Biochemist: How does a small protein grip a surface where exposed carboxylates, which water solvates well, lie among greasy side chains and glycine-rich loops? That is the problem posed by this site on a DUF402 domain-containing protein from Vibrio.

The target sequence: MEINKPERKRERWDTHSFYRTTHHLHLTVSGVGGNMIDVLLVECENGKWFIEDSIGDLLDERVFQPLSKDFIEPKFYDDLNIAEKTACEVAAEHLKVSFHDIYPYFEEE

The starting binder, a 68-residue miniprotein: ELRIKVKVRLMIDRVTGKPFWLIRIRIRFGDLRIIIRIIIPVERPGEYRIVIKIRDGPERQEFDIIVR

Structural biologist: Every structure and every effect on binding we discuss is computed, not measured. The starting model sets the binder's strands against the target's strands and loops. Each trial alters the incumbent, meaning the best binder so far, and is compared with it.

Biochemist: Does K5E/R9W/D31R damage the interface?

Structural biologist: Yes, predicted binding suffers badly, and no reliable pose emerges. Binder Lys5 pairs with target Glu109, so a glutamate there could turn attraction into repulsion. Binder Arg9 hydrogen-bonds to target Tyr103, which tryptophan may not manage, and binder Asp31 rests against target Leu67. With simultaneous substitutions, the blame can't be divided.

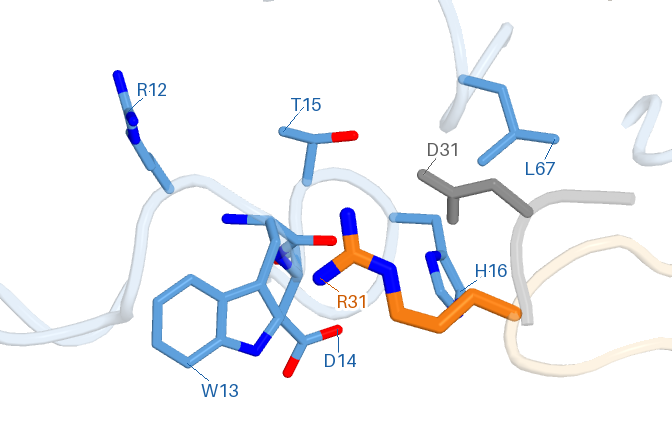
D31R overlaid on the starting pose near target Arg12, Trp13 and Leu67, with the old side chain gray, the new one orange and target residues blue. In every panel, a dashed line is a polar contact in that particular model; the text follows the consensus of the predictions, so the two can differ.

Biochemist: Tell me whether R24Y/R37K/R49F affects binding.

Structural biologist: It seems to: modelled binding weakens sharply, leaving the pose uncertain. Binder Arg24 forms salt bridges with target Asp38 and Glu107, Arg37 with target Asp38 and Asp57, and Arg49 hydrogen-bonds to target Gly33 and Asn35. The aromatic replacements discard charge, and lysine has less reach than arginine.

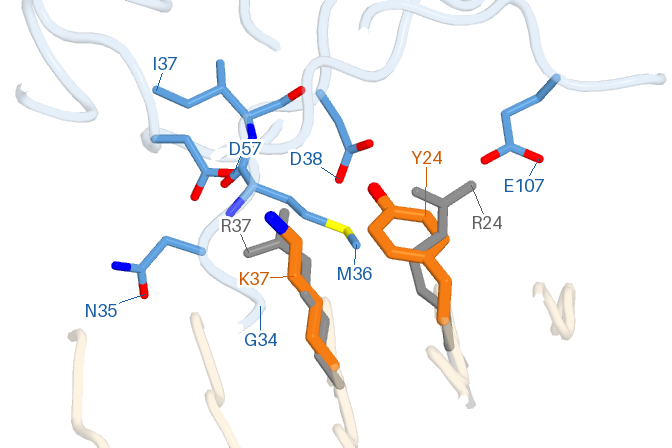
R37K and R24Y overlaid on the starting pose near target Asp38, Asp57 and Glu107.

Biochemist: Quick check on K5R/R24K/P58D: gain, loss, or wash?

Structural biologist: A large predicted gain, and this becomes the incumbent. In strand 2, binder Lys24 keeps the arginine's salt bridges and its hydrogen bond to target Thr28, while nearby binder Arg26 now pairs with target Glu107. In a loop, binder Asp58 lies against target Lys69 as proline did, but adds a hydrogen bond to its backbone. Those additions may outweigh the losses: binder Arg5 only grazes target Glu109, and binder Arg14 stops packing against target Asp101.

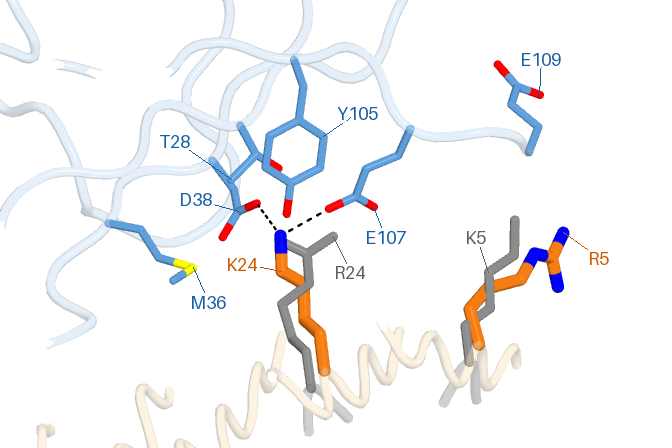
R24K and K5R with target Thr28, Asp38, Glu107 and Glu109.

Biochemist: How does V15P/I34R alter recognition of the target?

Structural biologist: Recognition is predicted to worsen greatly, with no dependable placement. Binder Val15 sits in a loop against target Val32 and Asp101, and proline could distort that loop. Binder Ile34 hardly reaches target Ile55, so any harm from arginine might come through the binder's own fold.

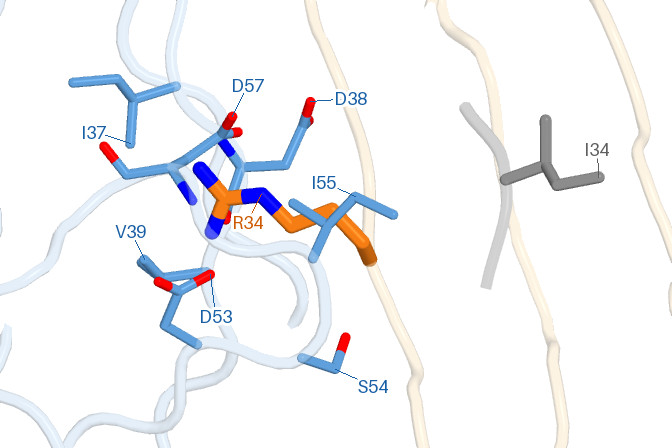
I34R overlaid on the incumbent's pose near target Asp53, Ser54 and Ile55.

Biochemist: Would R9I/R26L harm the interface?

Structural biologist: Yes, likely severely; the model cannot settle on a complex. Binder Arg9 hydrogen-bonds to target Tyr103 and lies on Tyr105, while binder Arg26 engages target His26 and Glu107. Hydrocarbon side chains can pack, but supply neither hydrogen bonds nor charge.

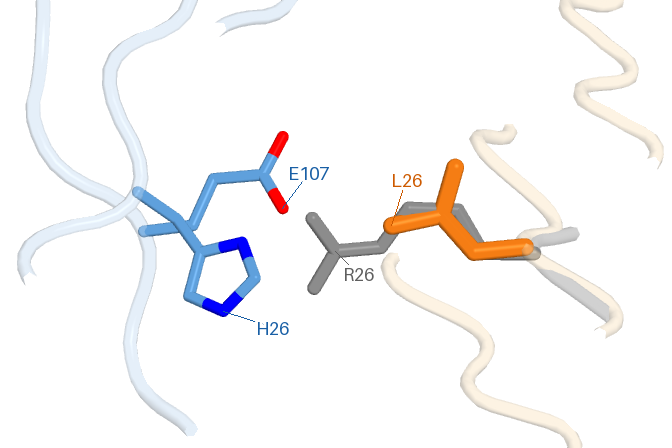
R26L overlaid on the incumbent's pose near target His26 and Glu107.

Biochemist: Does K7R/R37Y have any effect on binding?

Structural biologist: It appears to: predicted binding improves, and both substitutions carry forward. In strand 3, binder Tyr37 gives up the arginine's salt bridges, but packs against target Met36 and Asp38 and hydrogen-bonds to the latter. A ring with a hydroxyl plausibly suits that half-greasy, half-acidic spot. Binder Arg7 keeps the lysine's bond to the backbone of target Glu108 and adds packing against Glu107. Elsewhere, binder Arg5 picks up target His26 and Glu107 and Arg14 regains target Asp101, though Arg55 loses its bond to target Gln65. Neither substitution can claim the credit alone.

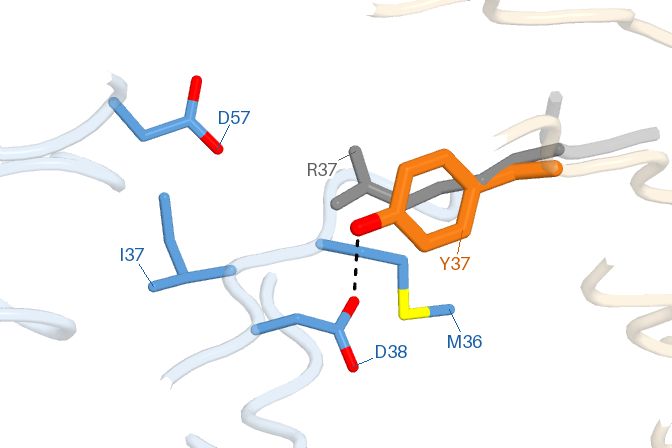
R37Y with target Met36, Asp38 and Asp57.

Biochemist: D13E/Y37F/G57E: gain, loss, or wash?

Structural biologist: A heavy predicted loss, without a trustworthy pose. Phenylalanine lacks the hydroxyl that binder Tyr37 offers target Asp38. Binder Asp13 fits against target Val32 and bonds to the Gly33 backbone, where glutamate may be too long. Binder Gly57 just brushes target Leu67, but replacing it could strain its loop.

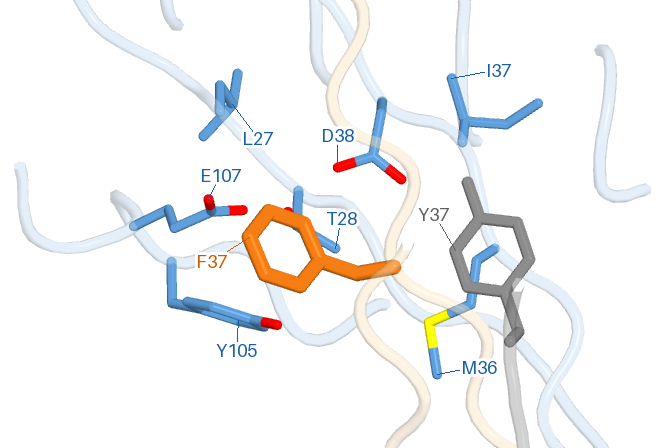
Y37F overlaid on the incumbent's pose near target Thr28, Met36 and Asp38.

Biochemist: What does R9E/R14F/D56Q do to recognition?

Structural biologist: It worsens markedly in the prediction. Binder Glu9 still touches target Tyr105 but loses the hydrogen bond to Tyr103. Binder Phe14 still packs on target Asp101 and Tyr103 but loses the bond to the Ile102 backbone. Binder position 56 has no lasting contact either way. Despite new salt bridges elsewhere, I infer that packing alone serves this patch poorly.

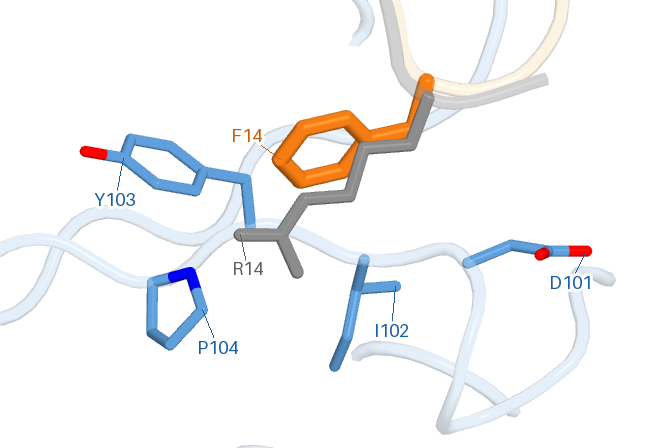
R14F with target Asp101, Ile102 and Tyr103.

Biochemist: Is F20D/K53I damaging to the interface?

Structural biologist: Yes, expected binding falls steeply, and the pose becomes doubtful. Binder Phe20 covers target Gly34 and Met36, a poor place to bury a carboxylate. Binder Lys53 pairs with target Asp57 and bonds to the Met36 backbone, neither of which an isoleucine side chain can do.

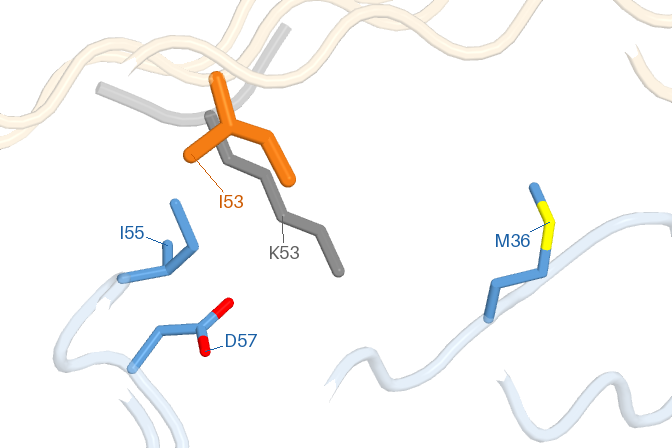
K53I with target Met36, Ile55 and Asp57.

Biochemist: Tell me whether D13Y/K24Y changes binding.

Structural biologist: It seems to: computed binding is far weaker, with no convincing arrangement. Tyrosine at binder position 24 again removes the cation between target Asp38 and Glu107. At position 13, its ring may crowd target Val32 and Gly33, where the small aspartate fits.

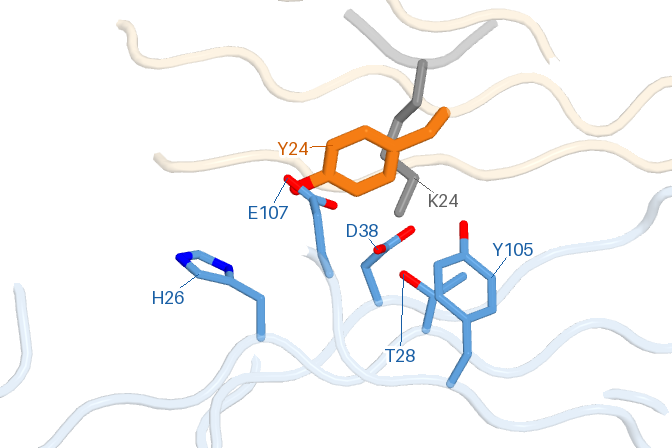
K24Y overlaid on the incumbent's pose near target Thr28, Asp38 and Glu107.

Biochemist: And R28S/R49F/R60H: gain, loss, or wash?

Structural biologist: Loss, a large one by prediction, and the binder's position is unresolved. Binder Arg60 pairs with target Asp57 and bonds to the backbone of Ile55 and Gly56; histidine is shorter and mostly neutral. Phenylalanine cannot reproduce the hydrogen bonds of binder Arg49. Binder Arg28 has no persistent partner, so contacts say little about it.

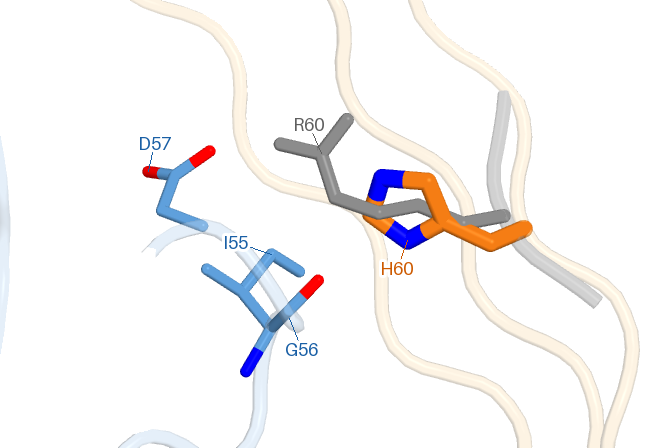
R60H overlaid on the incumbent's pose near target Ile55, Gly56 and Asp57.

Biochemist: How does R9F/R26Y/G57D change the way the target is recognised?

Structural biologist: Modelled recognition deteriorates badly, and no credible pose remains. Binder Arg26 now bridges target Asp38 and Glu107, which neutral tyrosine cannot do as a salt bridge. Phenylalanine at binder position 9 might stack on the target's tyrosines but cannot hydrogen-bond to them. Aspartate at 57 again replaces a flexible loop glycine.

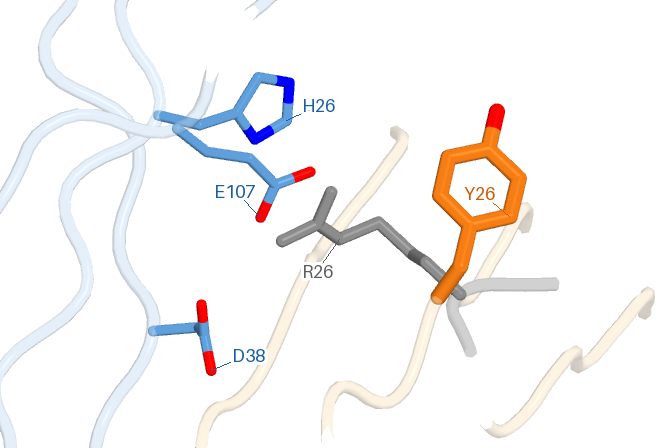
R26Y overlaid on the incumbent's pose near target His26, Asp38 and Glu107.

Biochemist: Does R28H/K53V hurt the interface?

Structural biologist: Yes, binding likely suffers greatly, and the complex is poorly defined. Valine suits a strand, but lacks the reach and charge that binder Lys53 brings to target Asp57. That is the easier explanation, though the change to binder Arg28 could act indirectly.

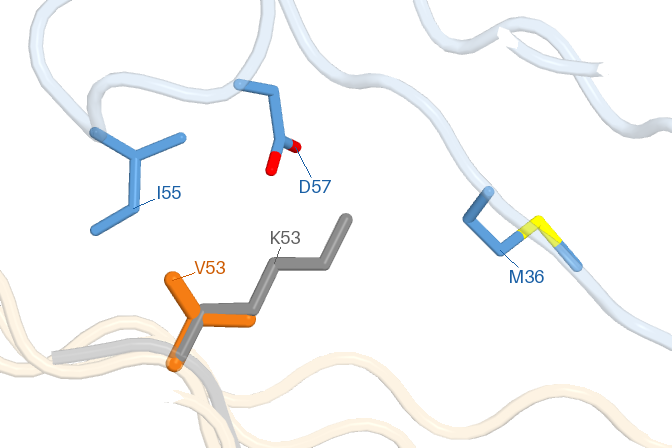
K53V overlaid on the incumbent's pose near target Met36, Ile55 and Asp57.

Biochemist: Does D31W/I35N/Y37M make a difference to binding?

Structural biologist: Apparently so: predicted binding drops a long way, with no firm pose. Binder Ile35 packs against target Asp38 and Ile55, and asparagine offers less nonpolar surface. Methionine removes both the ring and hydroxyl of binder Tyr37. Binder Asp31 only skims target Glu11 and Arg12, so tryptophan's part is unclear.

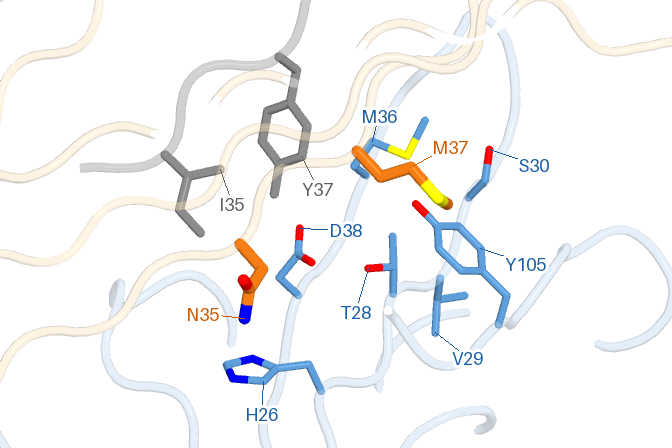
Y37M and I35N overlaid on the incumbent's pose near target Thr28, Met36 and Asp38.

Biochemist: Quick check on I12V/F20Q/K53R: gain, loss, or wash?

Structural biologist: A big computed loss, and the placement is unreliable. Glutamine takes away the aromatic cover that binder Phe20 gives target Gly34 and Met36. Binder Ile12 scarcely meets target Tyr103. Arginine preserves the charge at binder position 53, so either its shape fits poorly or the other substitutions are responsible.

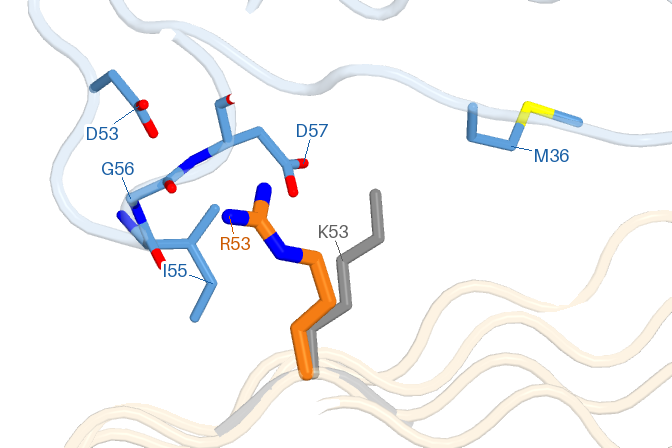
K53R overlaid on the incumbent's pose near target Met36, Ile55 and Asp57.

Biochemist: How does R5F/R7N/D31W affect recognition?

Structural biologist: It is predicted to be much worse, with no clear binding mode. Binder Arg5 and Arg7, in strand 1, hold the target's acidic tail at Glu107 and the Glu108 backbone. Removing both charges probably releases it, although the tryptophan could also contribute.

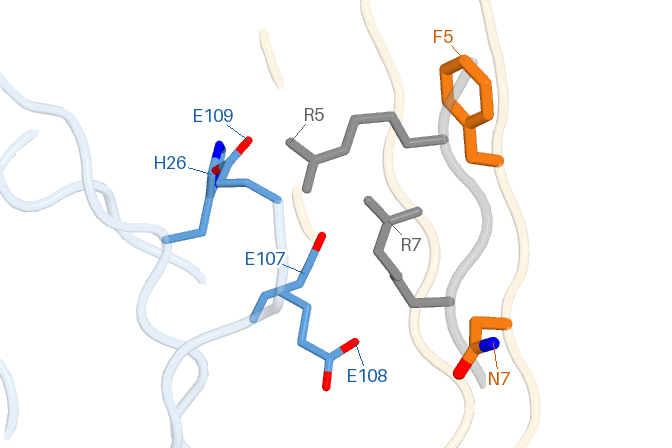
R5F and R7N overlaid on the incumbent's pose near target His26, Glu107, Glu108 and Glu109.

Biochemist: Would I12R/R14P/Y37R damage the interface?

Structural biologist: Yes, modelled binding suffers considerably. Binder Pro14 packs against target Gly31, Asp101, Ile102 and Tyr103, but the hydrogen bond to the Ile102 backbone is gone, and binder Arg12 finds no stable partner. Restoring binder Arg37 recovers the salt bridge to target Asp38 but not the one to Asp57. Binder Val15 and Phe20 also lose some packing, suggesting a disturbance around that loop.

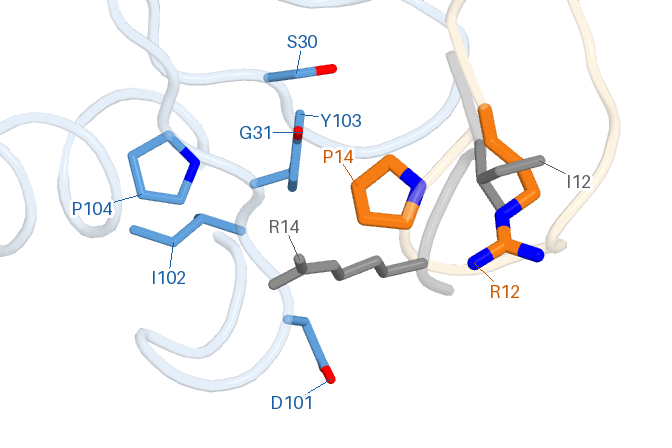
R14P and I12R with target Gly31, Asp101, Ile102 and Tyr103.

Biochemist: Tell me whether K24P/R28A/R49E affects binding.

Structural biologist: It seems to: expected binding weakens drastically, and no pose is assured. Proline removes the charge that binder Lys24 presents to target Asp38 and Glu107, and may disrupt the strand. Glutamate cannot donate the hydrogen bonds that binder Arg49 makes at target Gly33 and Asn35. Contacts don't reveal what alanine at 28 contributes.

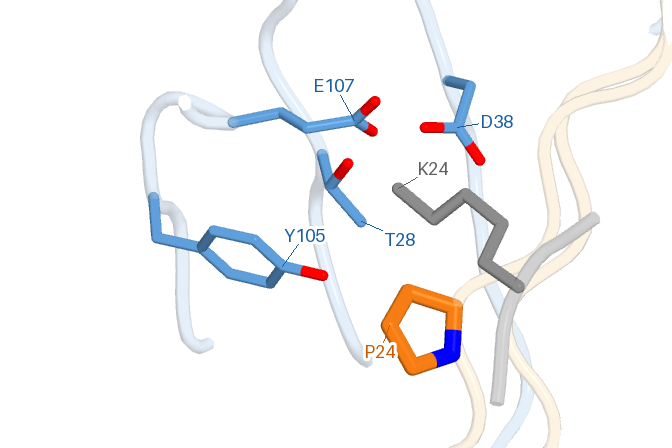
K24P overlaid on the incumbent's pose near target Thr28, Asp38 and Glu107.

Biochemist: Which design comes out best overall?

Structural biologist: The one combining K5R/R24K/P58D with K7R/R37Y. Its interface is confidently modelled, and its predicted binding is far better than the starting design's.

Its sequence: ELRIRVRVRLMIDRVTGKPFWLIKIRIRFGDLRIIIYIIIPVERPGEYRIVIKIRDGDERQEFDIIVR

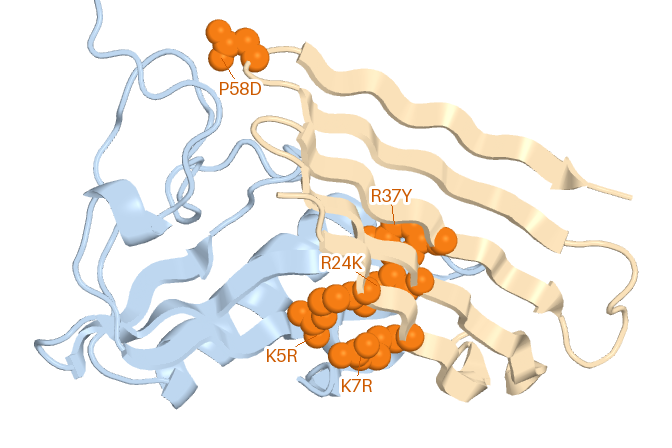
The final complex, with the target pale blue, the binder pale orange and side chains that differ from the start as orange spheres.

Biochemist: So what does this target want from a binder?

Structural biologist: The predictions favor well-placed cations, with the caveat that no substitution appears alone. Binder Arg5, Arg7, Lys24 and Arg26 serve the acidic region from target Asp38 to the tail, while Lys53 and Arg60 meet target Asp57. Long hydrogen-bond donors suit binder positions 9 and 14, by target Tyr103, and 49, by target Asn35. Small aspartates at binder positions 13 and 58 bond to the target's backbone.

They also favor nonpolar packing from binder Met11, Val15, Phe20, Leu22, Ile35 and Ile39, across target Val32, Gly34, Met36, Ile55 and the tyrosines. Where target Met36 meets Asp38, binder Tyr37 provides both a ring and a hydrogen bond. The modelled results argue against neutralising or reversing the contacting cations at the other positions, making Phe20 or Ile35 polar, and putting proline into the contacting strands or the loop at binder positions 14 and 15.